Researcher: The target is L-2,4-diaminobutyric acid acetyltransferase, from bacteria.
Target sequence: MESKVAEGLQLREPVLDDGKAVHDLISNCPPLDLNSTYNYFLLCSHFSETCVVGDQDSTILAFLSAYRLPKSPETLFVWQVAVDSALRGHGMAGRMLEEVLARPACHGVRYIETTVSPSNTSSRRFFERYAEKRQLGWHEETFLAEEQFGGEGHESEVLFRVGPF
Starting nanobody: EVQLVESGGGLVQPGGSLRLSCTASGMIYDDFTMGWYRQAPGNQRELAATILSGGSTYYADSVKGRFTISRDKNTVYLQMNSLKPEDTAVYYCHLYYREEGGSLNDYWGQGTQVTVSS

Here is the predicted structure of the unmutated complex.
């Protein structure tokens, strides 16, 4: 059974004006943290070269936000990966990651890092499967302990590091 | 070993057009990126255009709307319209891929001169 929904989707760099649509997509993708609309405007403009939107007929159905670490530019940090429920199960997150890694802006990237809360099992599985499919090593460690969030009830953050490529 | 063979450079008046081509041979992997970088005298090499294996294209702002990159399997083309004196540079074909198991691989052509002069 071929996925016909995914065939019409185009991956591209976001532009400033995508920020609101990206915010709306994230708001419908629990358990992802919803940041301010302004944050998504900034990601879609200042970091456009390392972010991806999935666009189908002017509707934003997928989003990957990432940036190269300023002090370790061989590392791409992936912040959020969101896929509309209609597109899930079609490898869209992997397609977005491959797209951004192939861009000129990511030439020289040798590691992927991300952070996940322990309860976010879908993001954890995505990166584990990505590494396994490519026969890459991966490592995990505590990045931020729960108490560093000042009693807000925020889970710890686990750092995943995949590579080297 | 991967080899890149470029053609299409030359001398042209402002407003003119040129078409560059580059053919890659010796590829082991099917999933690779091709593109064009350029270098004017005294400057660093800079991206002009790139095209991913999936067909997505990326352009430097300075050439957007005037240059069009296209690809037929292992051959990449750069159609350069409305050429300006600032487009004068050596244009290098670039091929890039990541091997399974992590290695980054870059290949560059020898370069072809494009000169835009009245």
């Amino acid at each position: 059974m071929e996925s016909k929904v995914a065939e019409g989707l185009q991956l591209r760099e976001p532009v400033l004006d995508d920020g609101k649509a990206v915010h709306d997509l994230i708001s419908n993708c629990p358990p992802l943290d919803l940041n301010s609309t302004y944050n998504y405007f900034l990601l879609c403009s200042h970091f456009s070269e390392t972010c991806v939107v999935g666009d189908q007929d002017s509707t934003i159905l997928a989003f990957l936000s990432a940036y190269r670490l300023p002090k370790s530019p061989e590392t791409l940090f992936v912040w959020q990966v969101a896929v509309d429920s209609a597109l899930r199960g079609h490898g869209m997150a992997g397609r977005m990651l491959e797209e951004v890694l192939a861009r000129p802006a990511c030439h020289g990237v040798r590691y992927i890092e991300t952070t996940v809360s322990p309860s976010n099992t879908s993001s954890r599985r995505f990166f584990e499967r990505y590494a396994e499919k490519r026969q890459l090593g991966w490592h995990e460690e505590t990045f931020l302990a729960e108490e560093q969030f000042g009693g807000e009830g925020h889970e710890s953050e686990v750092l995943f590091r995949v590579g080297p490529f | 070993e991967v080899q890149l063979v470029e053609s299409g450079g030359g001398l042209v008046q402002p407003g003119g057009s040129l078409r560059l081509s580059c053919t890659a041979s010796g590829m082991i992997y099917d999933d690779f990126t091709m593109g064009w970088y350029r270098q004017a005298p005294g400057n660093q090499r800079e991206l002009a255009a790139t095209i991913l294996s999936g067909g997505s294209t990326y352009y430097a702002d300075s050439v957007k709307g005037r240059f069009t990159i296209s690809r037929d399997k292992n051959t990449v083309y750069l159609q350069m319209n409305s050429l300006k004196p600032e487009d004068t540079a050596v244009y290098y074909c670039h091929l890039y891929y990541r091997e399974e198991g992590g290695s980054l691989n870059d290949y560059w052509g020898q370069g072809t001169q494009v000169t835009v002069s009245s």
Everything discussed here, structures and outcomes alike, is computed rather than measured, and residues are numbered straight along each chain. The first candidate makes one mutation in CDR3, S103->M, trading a small polar side chain for a longer, nonpolar one. How does it compare with the start?

Modeller: It scores about level with the start, so the start remains the running best. The binder's S103 only grazes the target's F165, and M103 does no more than that. The extra nonpolar bulk probably adds little because it finds no firmer contact.

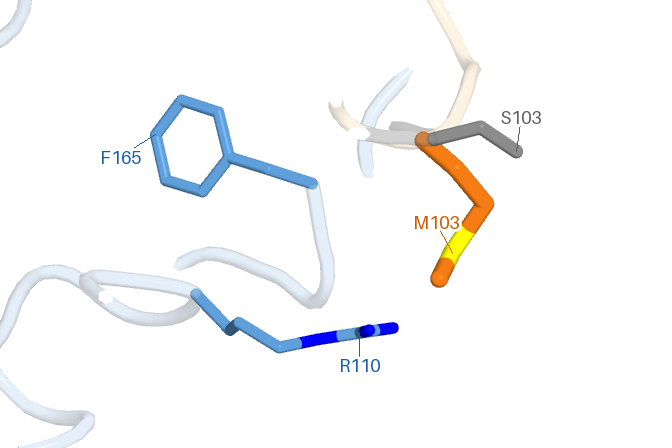
S103->M in the binder, with the old side chain in gray, the new one in orange and the target's R110 and F165 in blue. Dashes in these pictures mark polar contacts in a single prediction; the discussion ignores those that don't recur across predictions.

Researcher: Next is Y58->E in CDR2, made on the unchanged start. A large aromatic residue becomes a smaller, acidic one. What happens?

Modeller: This mutation is predicted to weaken binding, and it is not kept. In the running best, the binder's Y58 lies against the target's E13 and R103 and hydrogen-bonds to E99 and R103. The model gives no reliable placement for E58, so its new contacts can't be read. A likely reason is charge: a glutamate here would sit among the target's own acids, E13 and E99, and it lacks the tyrosine's aromatic ring.

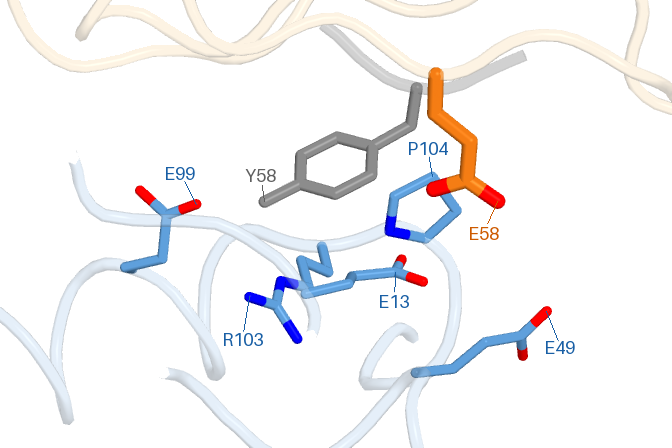
Y58->E in the binder, shown with the target's E13, E49, E99, R103 and P104.

Researcher: Back to position 103 in CDR3, this time with S103->R, which brings in a long, positively charged side chain. Where does that candidate land?

Modeller: It scores above the start and becomes the new running best, so R103 is carried forward. The contacts don't explain why. Like the serine, R103 only brushes the target's F165, and elsewhere the binder's R98 loses a hydrogen bond to the backbone of the target's C106.

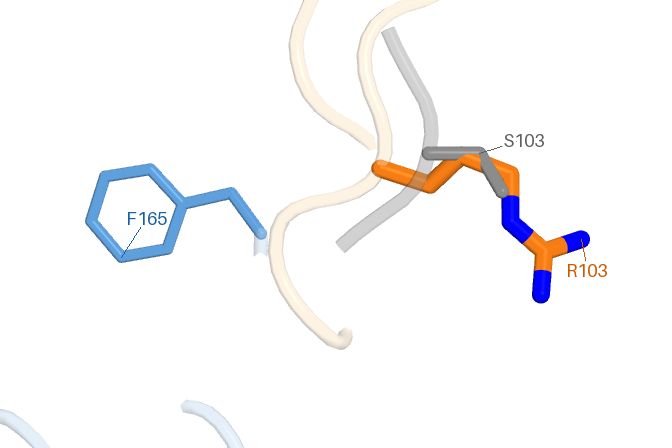
S103->R in the binder, beside the target's F165.

Researcher: With R103 in place, the next candidate pairs two CDR3 mutations, G101->Y and R103->P. One puts a bulky aromatic where there was no side chain, and the other swaps the new arginine for proline. What is the outcome?

Modeller: Predicted affinity falls a long way, and neither mutation is kept. In the running best, the binder's G101 forms a backbone-to-backbone hydrogen bond with the target's R134, while R103 touches F165 lightly. Neither new residue gets a dependable position. Bulk at 101 and a rigid proline at 103 could each disturb the loop, but the pair can't be separated.

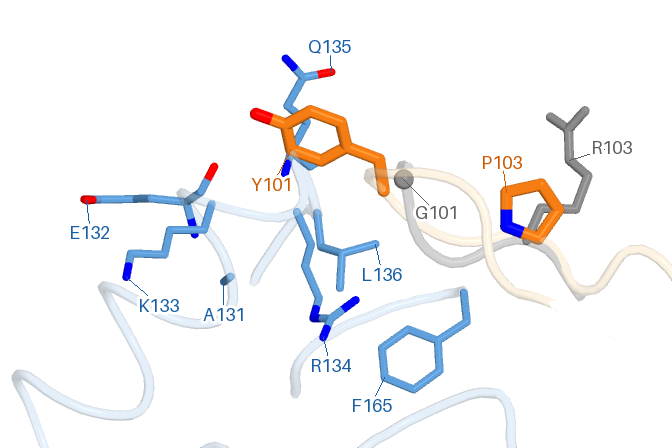
G101->Y and R103->P laid onto the earlier design's pose, near the target's A131, E132, K133, R134, Q135, L136 and F165.

Researcher: Now D106->E, also in CDR3. The charge stays the same and the side chain grows slightly longer. Does the running best tolerate it?

Modeller: Not according to the prediction: the candidate scores below the running best, which keeps D106. That aspartate hydrogen-bonds to the target's H107 and rests against it. The placement of E106 is too uncertain to interpret. Since the charge is unchanged, the added length is the likelier problem.

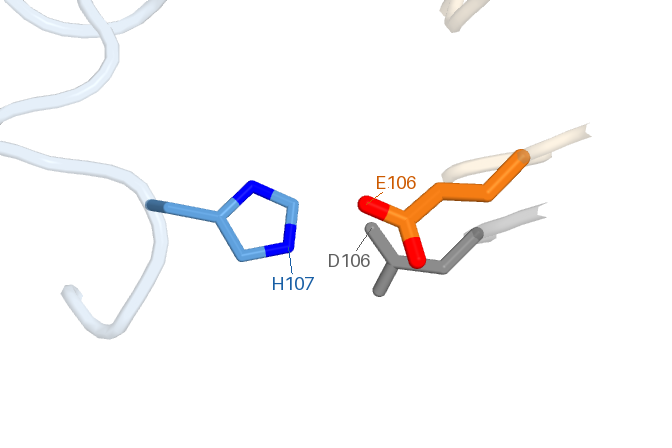
D106->E in the binder, beside the target's H107.

Researcher: The next mutation moves to CDR1: T33->A, which trims a small polar residue down to a methyl group. What does the model say?

Modeller: It is predicted to strengthen binding, so A33 joins R103 in the running best. The direct contact hardly changes, since both threonine and alanine only skim the target's A102. The differences lie elsewhere. The binder's R98 now forms a salt bridge with the target's E98, though it also sits near the like-charged R134, and R103 now packs against F165. In exchange, Y96 loses a hydrogen bond to the backbone of A102, R98 loses one to the backbone of V109, and G101 loses its backbone bond with R134. The new pairing of opposite charges may account for part of the gain.

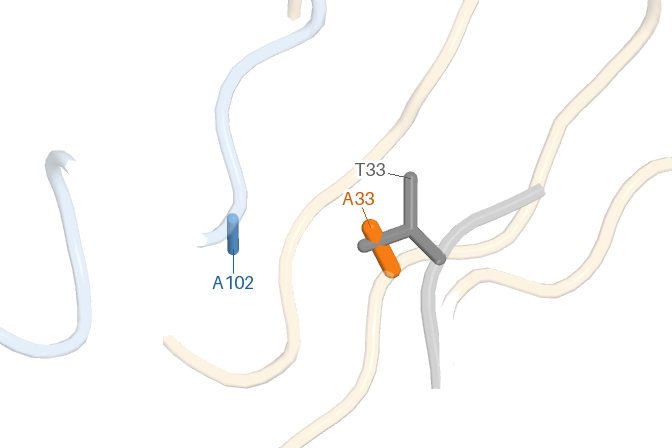
T33->A in the binder, beside the target's A102.

Researcher: On that background comes Y96->D in CDR3, where an aromatic side chain gives way to a short acidic one. How does it do?

Modeller: It scores far below the running best and is dropped. The binder's Y96 lies against the target's A102 and H107. D96 has no trustworthy position in the model, but a small charged group can't supply the broad aromatic surface that tyrosine offers, which is probably much of the loss.

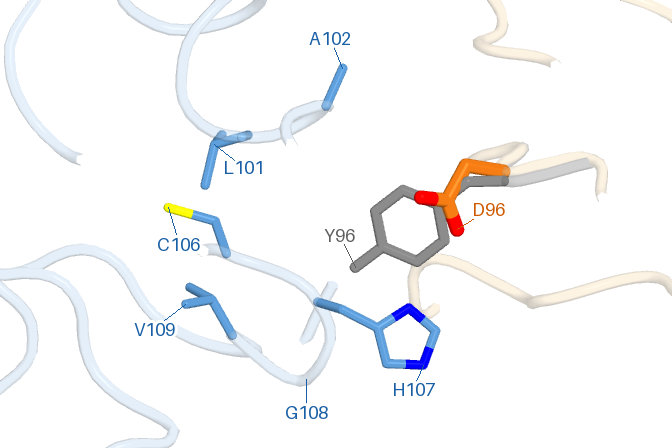
Y96->D laid onto the earlier design's pose, near the target's L101, A102, C106, H107, G108 and V109.

Researcher: Another CDR3 pair follows: E100->V and D106->L. Both replace an acid with a nonpolar residue. Does that help or hurt?

Modeller: The pair is predicted to impair binding, so E100 and D106 stay. V100 does gain packing on the target's R134 and Q135, where E100 had no lasting contact. L106 grazes H107, much as D106 does in the current pose. But the whole pose shifts: the binder's R98 trades its salt bridge with E98 for hydrogen bonds to the backbones of L101 and C106, Y96 regains one to the backbone of A102, and R103 comes away from F165. Losing the salt bridge may outweigh the gains, though neither mutation can be blamed alone.

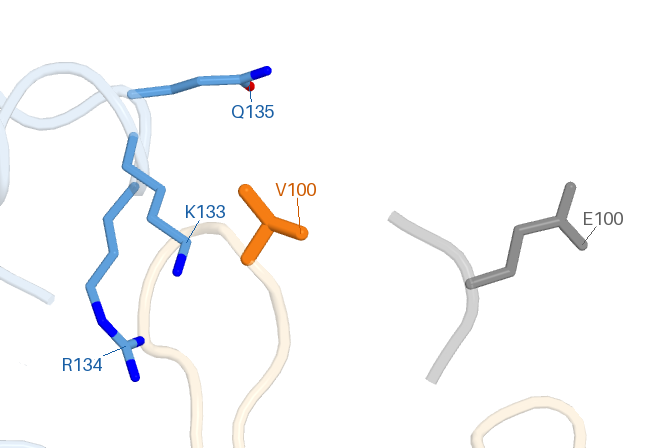
E100->V in its new pose with the old binder laid over it, near the target's K133, R134 and Q135.

Researcher: The next candidate combines L52->P in CDR2 with Y96->K in CDR3. A flexible nonpolar residue becomes proline, and the tyrosine becomes a charged lysine. What is predicted?

Modeller: A large drop in affinity; both original residues remain. The binder's L52 packs on the target's A102, and Y96 covers A102 and H107. Neither replacement is placed with any certainty. Lysine, like aspartate before it, lacks the aromatic ring at 96, which may be part of the trouble, but the share due to P52 is unknown.

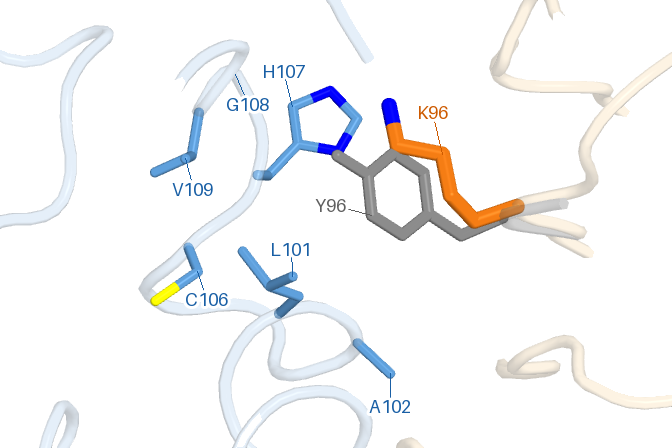
Y96->K laid onto the earlier design's pose, near the target's L101, A102, C106, H107, G108 and V109.

Researcher: Then G102->Y with D106->T, both in CDR3. One adds a large aromatic side chain, and the other removes a negative charge. How does this candidate compare?

Modeller: It falls far short of the running best, and neither mutation is kept. The binder's G102 lightly touches the target's R134, L136 and F165, and D106 lightly touches H107. The model can't settle where Y102 or T106 goes. A tyrosine may simply be too large for the space glycine occupies, but the pairing leaves that open.

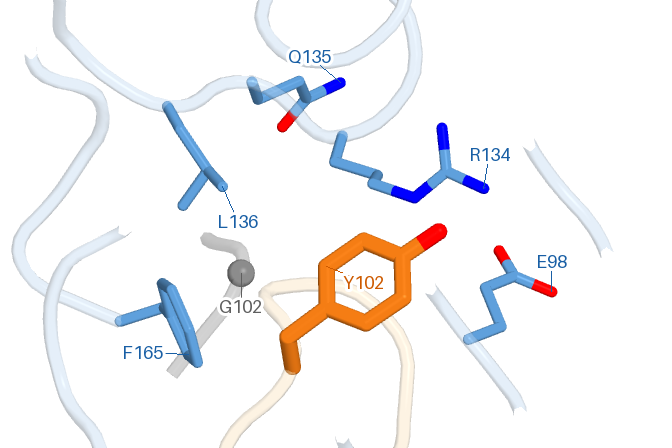
G102->Y in the binder, near the target's E98, R134, Q135, L136 and F165.

Researcher: Back in CDR1, the next pair is Y29->L and D31->R. The second one reverses a charge. Does the prediction favor it?

Modeller: No, it scores below the running best, so Y29 and D31 stay. Neither position has a steady contact with the target before or after the change. The one recorded loss is remote: the binder's R103 no longer packs against F165. That might contribute, but the contacts give no clear explanation.

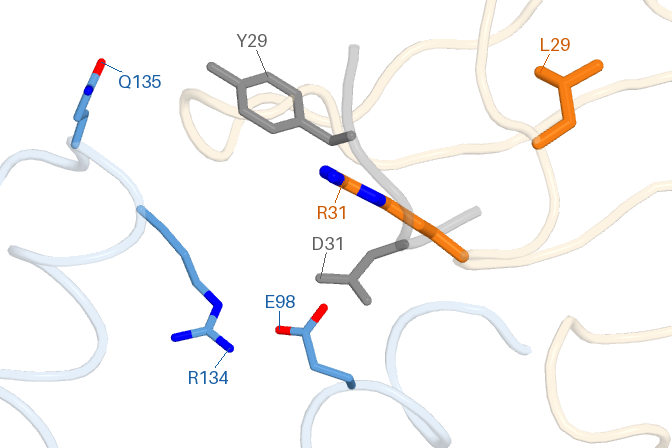
Y29->L and D31->R in the binder, near the target's E98, R134 and Q135.

Researcher: The next candidate fills two glycine positions: G54->S in CDR2 and G101->D in CDR3. What does adding these polar side chains do?

Modeller: Predicted affinity rises, and both S54 and D101 enter the running best. G54 had no steady contact, whereas S54 hydrogen-bonds to the target's E99. D101 stays at the edge, lightly touching R134, Q135 and L136. A small polar group that can bond with E99 is a plausible source of the improvement, though D101 arrives with it and may matter too.

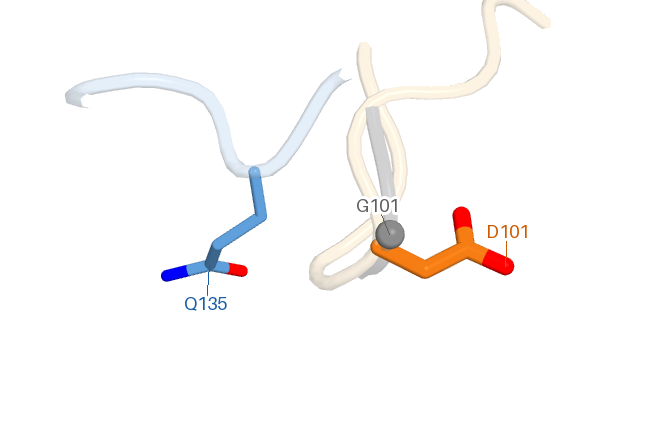
G101->D in the binder, beside the target's Q135.

Researcher: CDR2 comes up again with S54->K and S56->H. One puts a positive charge at the newly filled position, and the other brings in a larger, ring-bearing side chain. Where does this candidate fall?

Modeller: Far below the running best, which keeps both serines. K54 loses the hydrogen bond to the target's E99 and finds no steady partner, despite its opposite charge. H56 keeps a bond to E99 and adds one to the backbone of L11. The pose also shifts: R98 gives up its salt bridge with E98, and L52 leaves R103. H94 now packs on H107, while Y96 and R98 gain hydrogen bonds to the backbones of A102 and L101. The larger side chains may force that shift, but which one does so is unclear.

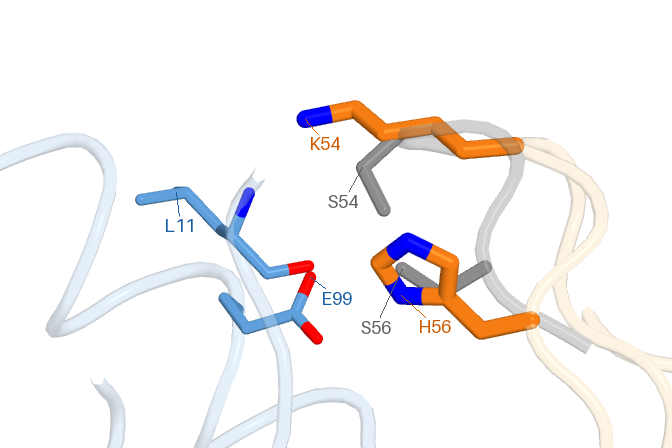
S54->K and S56->H in the binder, near the target's L11 and E99.

Researcher: Two neighbors in CDR1 change next: D31->T and F32->L. An acid becomes a neutral polar residue, and an aromatic becomes a smaller nonpolar one. What is the result?

Modeller: The pair is predicted to improve binding, and T31 and L32 are carried forward. T31, like D31, makes no steady contact. L32 still packs on the target's L101 and A102 but leaves E98, which F32 had also covered. Elsewhere, Y58 gains a hydrogen bond to E13, and Y96 gains one to the backbone of H107 while moving off A102. Leucine suits the nonpolar L101 and A102, which may help, though the two mutations aren't tested apart.

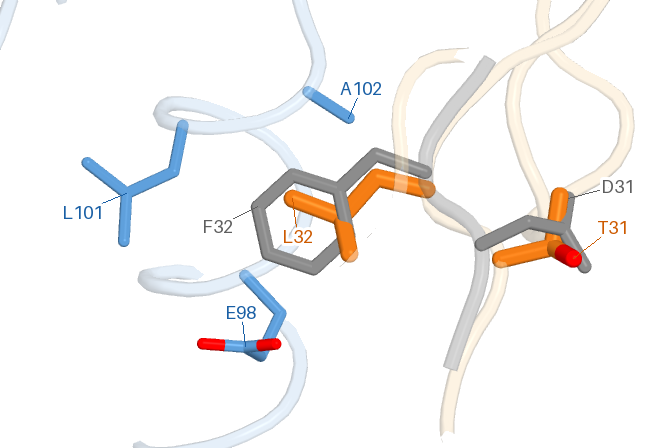
D31->T and F32->L in the binder, near the target's E98, L101 and A102.

Researcher: Last comes S56->D in CDR2 with L104->V in CDR3. One adds a negative charge, and the other shortens a nonpolar side chain. Does it beat the running best?

Modeller: It doesn't; it scores below, so S56 and L104 remain. S56 hydrogen-bonds to the target's E99 and to the backbone of L11. D56 loses both bonds and places its negative charge close to that of E99, so repulsion is a reasonable suspect. V104 still packs on F165. The backbone of E100 gains a hydrogen bond to Q135, but L32 loses its packing on L101, and Y96 loses its bond to the backbone of H107.

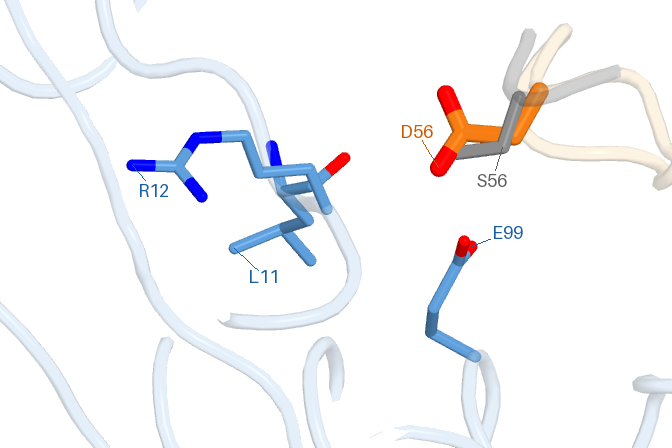
S56->D in the binder, near the target's L11, R12 and E99.

Researcher: Which design stands at the end, then?

Modeller: The one carrying T31, L32, A33, S54, D101 and R103. It is predicted to bind far more strongly than the start.
Final design: EVQLVESGGGLVQPGGSLRLSCTASGMIYDTLAMGWYRQAPGNQRELAATILSSGSTYYADSVKGRFTISRDKNTVYLQMNSLKPEDTAVYYCHLYYREEDGRLNDYWGQGTQVTVSS

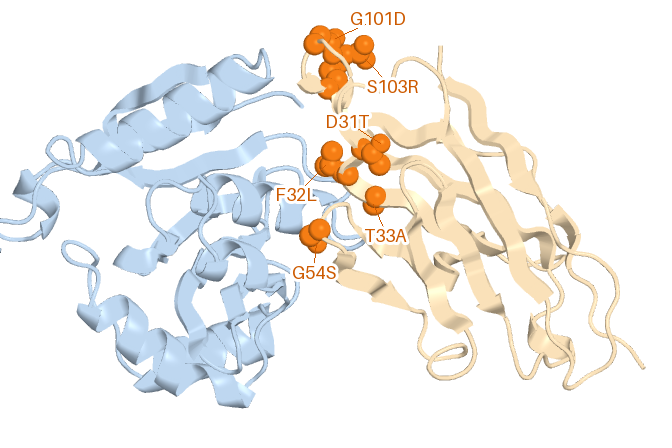
The whole final complex, with the target in pale blue, the binder in pale orange and the side chains that differ from the start as orange spheres.

Researcher: What do the predictions say this target wants from a binder?

Modeller: They favor an aromatic residue at 96, where Y96 meets the target's H107; aspartate alone is strongly disfavored there, and lysine fails as part of a pair. They also favor Y58, which reaches E13, R103 and P104, over an acid.

Facing the target's E99, small polar residues do best: S54 and S56 both hydrogen-bond to it. Avoid an acid at 56, and be wary of lysine at 54 or histidine at 56, though those were tested only in pairs.

Nonpolar side chains suit the surface around L101, A102 and P104, where L32, L52, L47 and T50 sit; 47 and 50 were never varied. Alanine is favored at 33. L104 packs on F165, and R103 is preferred to serine or methionine beside it.

Keep R98 free to pair with the target's E98, since that salt bridge is present in the final design and lost in two weaker candidates. Keep D106 as well: every replacement scores lower, although only glutamate was tried alone. Finally, avoid bulk at 101 and 102, where tyrosine appears only in pairs that fare much worse. Aspartate at 101 is acceptable, at least alongside S54.